Designing a nanobody against MraZ

The target is the transcriptional regulator MraZ from Bacteroidota, possibly just one domain of it. All structures and binding effects described here are computed, and none has been measured.

Target sequence: MTGFIGEYHCKLDAKGRLSLPADMRKQLSPDDADSFVISRGVDDCLSLYTMSEWDRVMEKLRSLNRFKAKDRKFARMFQKGATKLSLDSSGRLLFPKALMGWAGIQKDIVLVANVDLWEVWDKKRYEELLDSDWEEFEGLAAEVMGDGDDE

Starting nanobody: DVQLVESGGGSVQAGGSLRLSCAASGKTSRIRSMGWFRQAPGKEREGVAAGYTSSSKTYYADSVKGRFTVSLDNAENTVYLQMNSLKPEDTALYYCAANDVLIRGLLIEGLYDYWGQGTQVTVSS

Predicted starting complex, target first:
Amino acid sequence: MTGFIGEYHCKLDAKGRLSLPADMRKQLSPDDADSFVISRGVDDCLSLYTMSEWDRVMEKLRSLNRFKAKDRKFARMFQKGATKLSLDSSGRLLFPKALMGWAGIQKDIVLVANVDLWEVWDKKRYEELLDSDWEEFEGLAAEVMGDGDDE
Amino acid sequence: DVQLVESGGGSVQAGGSLRLSCAASGKTSRIRSMGWFRQAPGKEREGVAAGYTSSSKTYYADSVKGRFTVSLDNAENTVYLQMNSLKPEDTALYYCAANDVLIRGLLIEGLYDYWGQGTQVTVSS
Repeated sequence: MTGFIGEYHCKLDAKGRLSLPADMRKQLSPDDADSFVISRGVDDCLSLYTMSEWDRVMEKLRSLNRFKAKDRKFARMFQKGATKLSLDSSGRLLFPKALMGWAGIQKDIVLVANVDLWEVWDKKRYEELLDSDWEEFEGLAAEVMGDGDDE
Repeated sequence: DVQLVESGGGSVQAGGSLRLSCAASGKTSRIRSMGWFRQAPGKEREGVAAGYTSSSKTYYADSVKGRFTVSLDNAENTVYLQMNSLKPEDTALYYCAANDVLIRGLLIEGLYDYWGQGTQVTVSS
């Protein structure tokens, strides 16, 4: 498995369900084709884990030191915010309203591959992120290439 | 299968600056986050600063916010820690760590699978 690829523009239906794009589904192994876990993302998006990737997350949570209060609190808070989703008979996922609210998702969605998982973005937020990243990249490039001999 | 090598440690007077580097080698394509932890004598190891390979988000311990800056260079598989306005209480063995799962909570040491040997930072008054 070389990792997921692509960026797919989608829309939620009136009930808040998302039909997964066919080209995205073709990238899933048979073991990962029906169920997912969704949680808050690292950025202002959602993380959509395949069950295989979620199993790796769970292995790390199980390895945390049960005698450290910080570790127990983290594990509890992380698991509380994660929800298992299954495709319905029409190939759609219903996202929890609380997570959609947190991510600012209204109707237009971008599904973005992130190596071993997918990110679910509100389209406007994603476009704002791209503009911000481009400005940051230009700023970083100016710093690196800079004012000549400083670097 | 991932090896981490820290550098840049040393001795400095209070108020001074140091820059730590950590280069990753081996199966680095799976690294999702890198960070810095430290352990002072007689104390538990604590998270200092960390970041992601796929996001500009960074996390800092309250004790170092505004003084330390973490940055990642994905092309070189290297994480840096710029330490400014150093204090004697920053004296510790500093470890680089890497994690291969995309997850929040980057200052939780138990999430990290790969660790360097550490580099000593000593801040004298």

Residues are numbered sequentially along each chain, without an antibody numbering scheme. The nanobody lays CDR3 against the target's helices, near Arg56, Lys60 and Phe74, and reaches to target Tyr49. CDR1 meets the target stretch from Asn114 to Asp116, and CDR2 the loop from Val42 to Asp44. Edits are always in the nanobody, and each mutant is compared with the parent sequence, the best design so far.

What do Ser55Thr, Leu102Thr and Leu111Asn do together? Ser55 in CDR2 hydrogen-bonds to target Asp43. In CDR3, Leu102 rests on target Val42 and Leu117, and Leu111 on target Leu64 and Phe74.

Prediction: The mutant is predicted to bind far worse, with no reliable pose. Making two hydrophobic contacts polar is a plausible cause, though the edits cannot be separated.

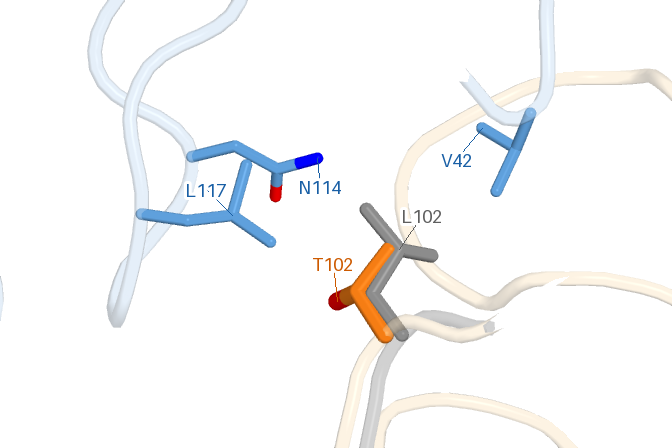
Leu102Thr near target Val42, Asn114 and Leu117, with the old side chain gray, the new one orange and target residues blue. These views use one predicted model apiece and draw its polar contacts as dashes; the description keeps to bonds found in a majority of the models.

How do Val101Thr and Arg104Leu fare in CDR3? Val101 touches target Arg56, Val57 and Lys60, while Arg104 hydrogen-bonds to the backbone of target Gly41.

Prediction: Computed binding is about the same, so the parent stays. Thr101 hydrogen-bonds to Lys60 and Leu104 meets target Val42, perhaps offsetting the contacts lost.

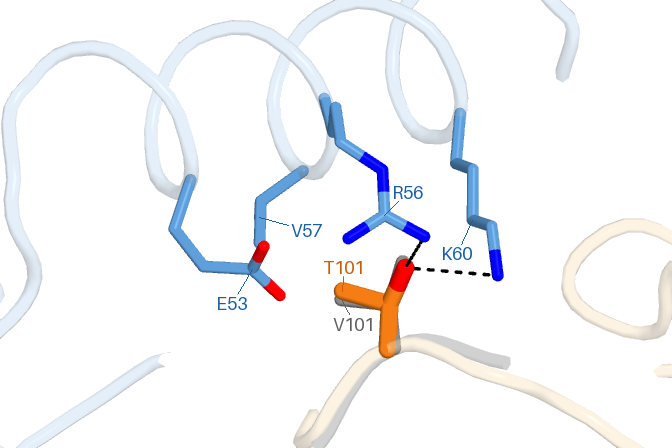
Val101Thr with target Arg56, Val57 and Lys60.

What about Asp100Gly with Arg104Thr? Asp100 in CDR3 forms salt bridges with target Arg56 and Lys60, and Arg104 still bonds to target Gly41.

Prediction: Predicted binding hardly changes, and the parent stays. Gly100 retains a backbone hydrogen bond to Arg56, while Thr104 only grazes the target. The salt bridges appear dispensable here.

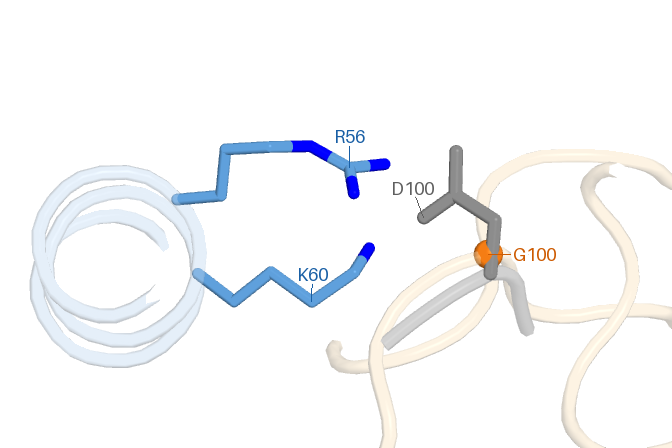
Asp100Gly with target Arg56 and Lys60.

What follows from Ser29Phe, Arg30His and Arg32His in CDR1? Ser29 has no lasting contact. Arg30 pairs with target Asp116 but lies near positive target Arg56, and Arg32 touches target Asn114 and Val115.

Prediction: The mutant outperforms in silico and becomes the parent. Phe29 lies against target Gly3 and Val115, and both histidines hydrogen-bond to Asp116. Added packing and less charge repulsion may both contribute.

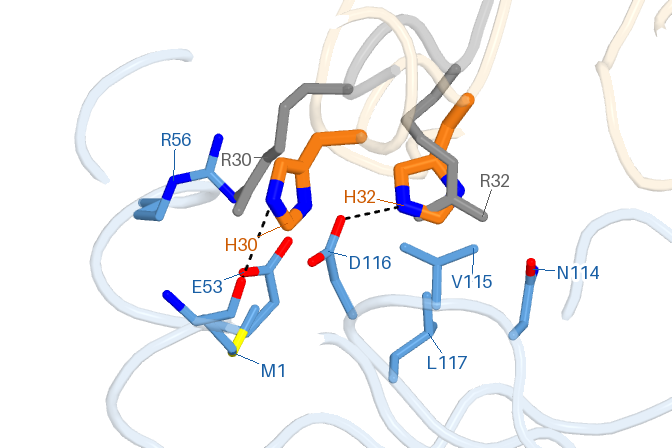
Arg30His and Arg32His near target Arg56, Asn114, Val115 and Asp116.

What is the effect of Phe29Trp and Leu102Ala? Phe29 contacts target Gly3 and Val115. Leu102 touches target Val42 and Leu117, its backbone bonded to target Tyr49.

Prediction: The pair is predicted to diminish binding greatly and is dropped. Trp29 only brushes the target. Ala102 keeps the backbone bond and the Leu117 contact but loses Val42, so poorer packing at either position could be responsible.

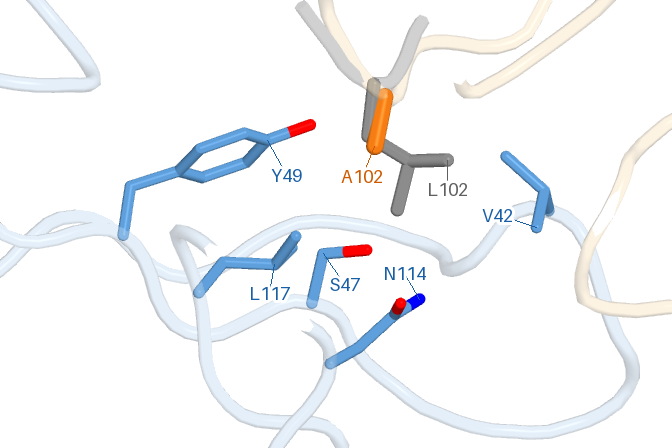
Leu102Ala with target Val42, Tyr49 and Leu117.

How does Val101Ala with Leu111Trp compare? Val101 sits against target Arg56, Val57 and Lys60, and Leu111 against target Leu64 and Phe74.

Prediction: This mutant underperforms in silico and is set aside. Ala101 touches only Lys60. Trp111 meets target Lys60, Leu61 and Leu64, but both it and the nanobody's Ile103 lose Phe74, suggesting a disturbed hydrophobic fit.

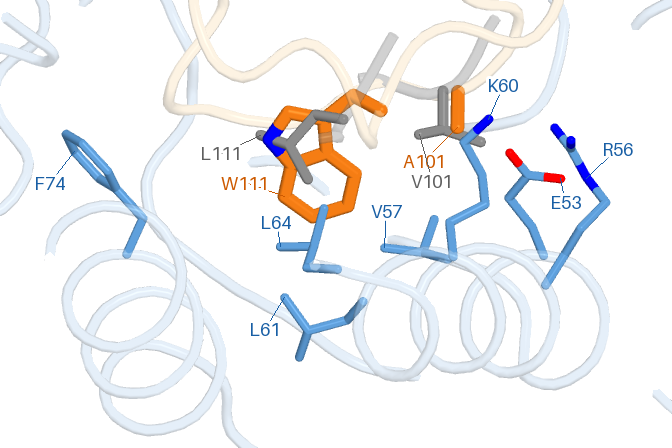
Val101Ala and Leu111Trp near target Val57, Lys60, Leu64 and Phe74.

What happens with His32Tyr and Arg104Leu? His32 touches target Asn114 and hydrogen-bonds to target Asp116. Arg104 now rests on target Val42, near positive target Arg40.

Prediction: The mutant is predicted to bind better, and both edits carry forward. Tyr32 hydrogen-bonds to the backbone of Asn114 and Asp116 and reaches target Leu117. Leu104 removes a like charge and contacts target Val42 and Phe78. Either edit could account for the gain.

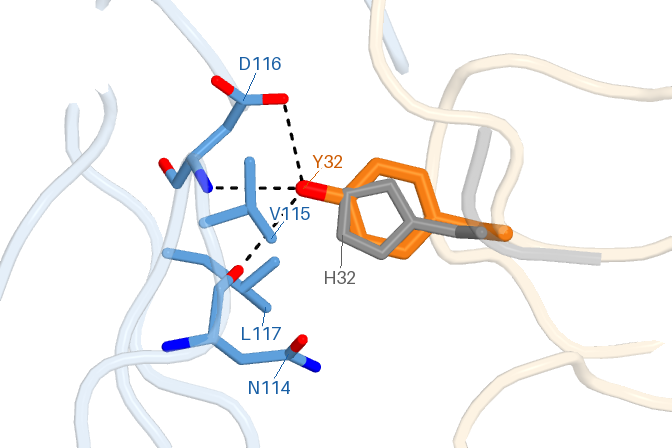
His32Tyr with target Asn114, Asp116 and Leu117.

What comes of Asn99Leu and Glu109Tyr in CDR3? Asn99 touches and hydrogen-bonds to target Lys60, and Glu109 forms a salt bridge with target Lys68.

Prediction: These edits are predicted to boost binding, giving a new parent. Leu99 lies against Lys60, whose long hydrocarbon stem can suit a nonpolar partner. Tyr109 finds no stable contact, though neighboring Gly110 gains a backbone hydrogen bond to target Ser63. The contacts only partly explain the result.

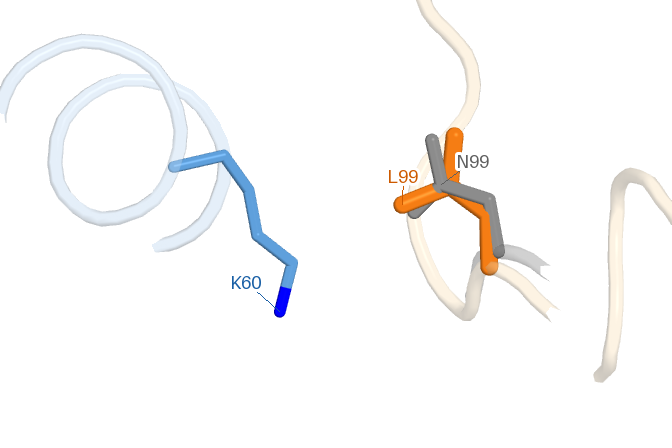
Asn99Leu beside target Lys60.

Where do Ile103Leu and Leu111Glu lead? Ile103 in CDR3 nestles against target Leu61, Phe74 and Phe78, and Leu111 against target Lys60 and Leu64.

Prediction: The mutant underperforms badly in silico, yields no dependable pose and is dropped. A charge on this hydrophobic surface is a likely cost, but the reshaped side chain at 103 may also matter.

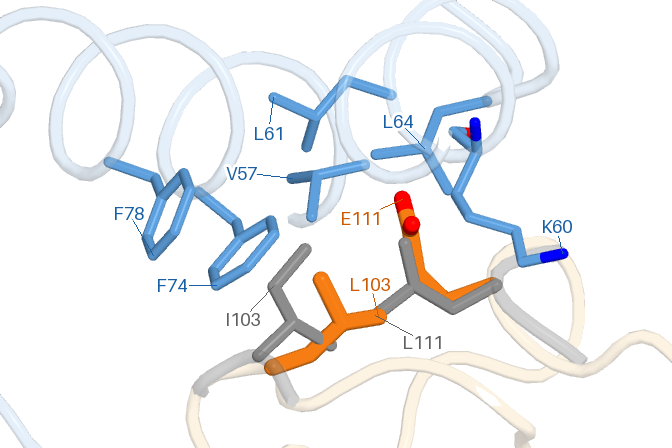
Ile103Leu and Leu111Glu, overlaid on the parent's pose, near target Leu61, Leu64, Phe74 and Phe78.

What do Leu104Met and Gly110Arg change? Leu104 contacts target Val42 and Phe78, and Gly110 bonds through its backbone to target Ser63.

Prediction: Modelled binding is essentially level, and the parent stays. Met104 adds target Phe74, while Arg110 touches target Leu64, Asn65 and Lys68 and forms a salt bridge with target Asp71. These extra contacts bring no evident benefit.

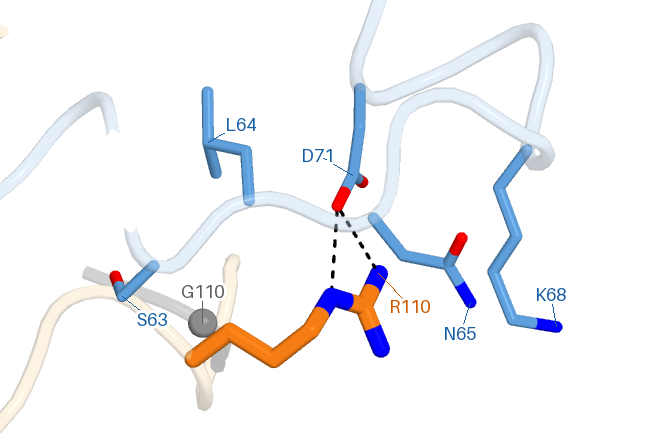
Gly110Arg with target Ser63, Leu64, Lys68 and Asp71.

How do Leu102Phe, Ile108Leu and Gly110Tyr fare in CDR3? Leu102 touches target Val42 and Leu117, Ile108 touches target Asp71 and Phe74, and Gly110 bonds to target Ser63.

Prediction: The trio is predicted to bind worse and is not kept. Phe102 adds packing against target Tyr49, Leu108 swaps Asp71 for target Lys70, and Tyr110 loses the Ser63 bond. The nanobody's Leu99 and Asp100 also lose interactions with target Lys60, so the added bulk may displace the loop.

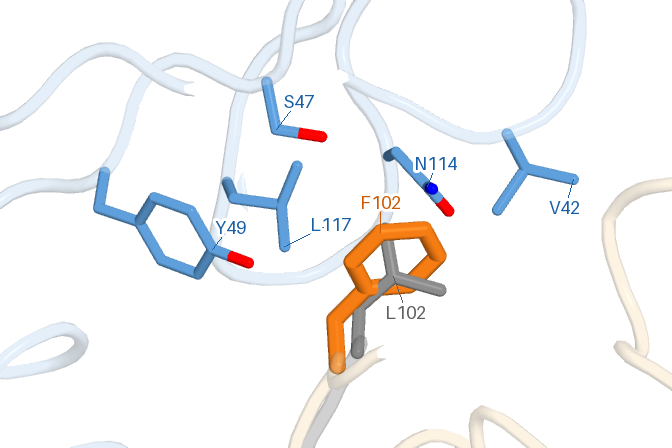
Leu102Phe with target Val42, Tyr49 and Leu117.

What about Tyr52Leu and Leu104Ser? Tyr52 in CDR2 rests on target Val42, and Leu104 on target Val42 and Phe78.

Prediction: The mutant roughly matches the parent in silico and does not replace it. Leu52 keeps the Val42 contact, while Ser104 scarcely reaches the target. Packing at 104 therefore seems optional.

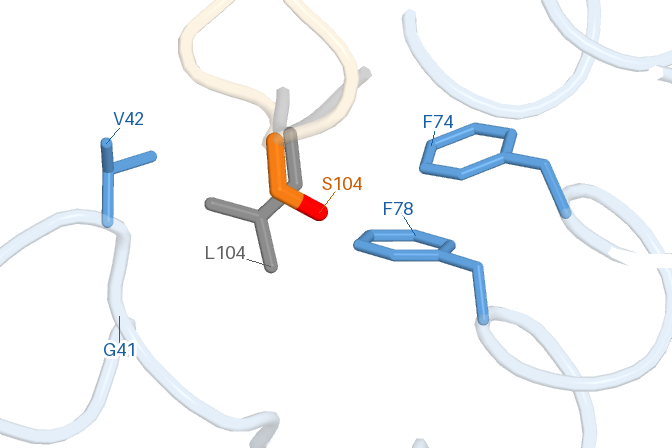
Leu104Ser with target Val42, Phe74 and Phe78.

What results from Leu102Lys and Leu111Asp? Leu102 lies on target Val42 and Leu117, and Leu111 on target Lys60 and Leu64.

Prediction: The edits are predicted to diminish binding sharply, leaving no trustworthy pose, and are dropped. Both place charges against nonpolar surfaces, where shedding water is probably costly.

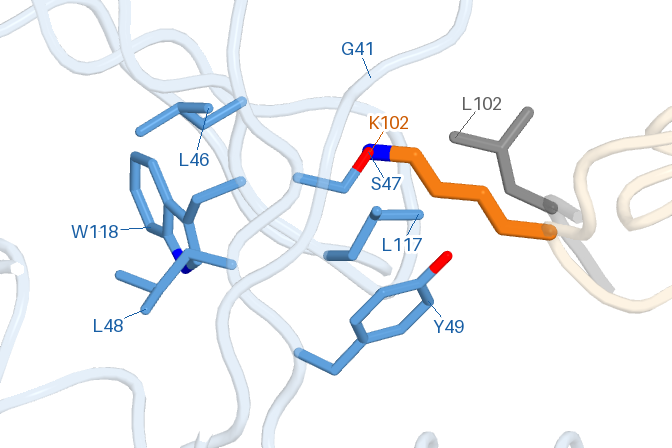
Leu102Lys, overlaid on the parent's pose, near target Ser47, Tyr49 and Leu117.

How do Tyr32Asn and Ile108Phe compare? Tyr32 bonds to the backbone of target Asn114 and Asp116 and touches target Leu117. Ile108 meets target Asp71 and Phe74.

Prediction: This mutant is predicted to bind much worse, so the parent stays. Asn32 has no persistent contact, whereas Phe108 keeps both partners and adds target Lys70. Asparagine may be too short, though crowding by Phe108 cannot be excluded.

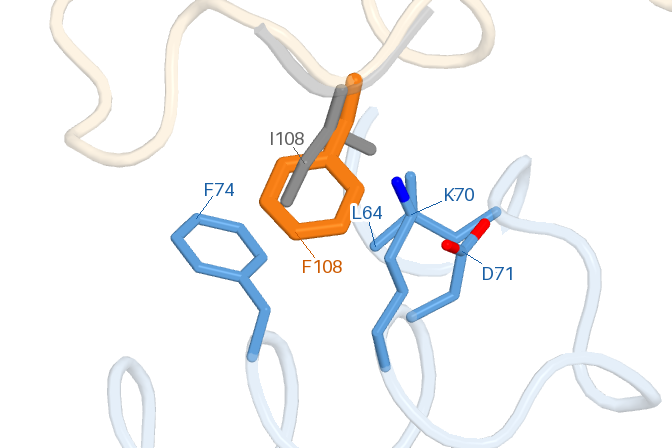
Ile108Phe with target Lys70, Asp71 and Phe74.

What do Tyr32His and Gly110Glu do? Tyr32 holds the backbone of target Asn114 and Asp116, and Gly110 bonds to target Ser63.

Prediction: Computed binding shows little change, and the parent stays. His32 touches Asn114 and hydrogen-bonds to Asp116, apparently an adequate substitute. Glu110 pairs with target Lys68 but sits near negative target Asp71, effects that may cancel.

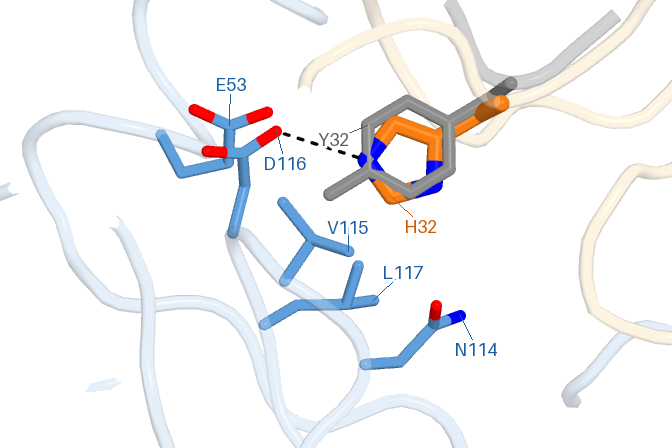
Tyr32His with target Asn114, Asp116 and Leu117.

The best design overall carries Ser29Phe, Arg30His, Arg32Tyr, Asn99Leu, Arg104Leu and Glu109Tyr. It is predicted to bind far better than the start, with a confidently modelled interface.

Final nanobody: DVQLVESGGGSVQAGGSLRLSCAASGKTFHIYSMGWFRQAPGKEREGVAAGYTSSSKTYYADSVKGRFTVSLDNAENTVYLQMNSLKPEDTALYYCAALDVLILGLLIYGLYDYWGQGTQVTVSS

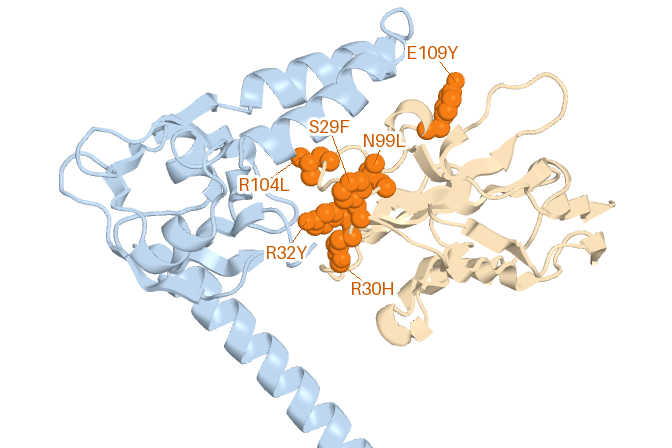
The final complex, with the target pale blue, the nanobody pale orange and side chains differing from the start as orange spheres.

The predictions favor a hydrophobic CDR3 of closely matched shape: Leu102 against target Val42 and Leu117, Ile103 against target Leu61, Phe74 and Phe78, and Leu111 against target Lys60 and Leu64. They also favor Leu99 beside target Lys60, and a CDR1 with Phe29, His30 and a hydrogen-bonding ring, tyrosine or histidine, at 32 near target Asn114 and Asp116. Nanobody positions 52, 100 and 104 appear more forgiving, and extra salt bridges at 110 show no advantage. Because the edits came in groups, individual roles remain inferences. Still, every mutant altering Leu102 or Leu111 is predicted to bind worse, so the predictions argue against polar, charged or bulkier side chains at either, against alanine at 102, and against a short side chain such as asparagine at 32.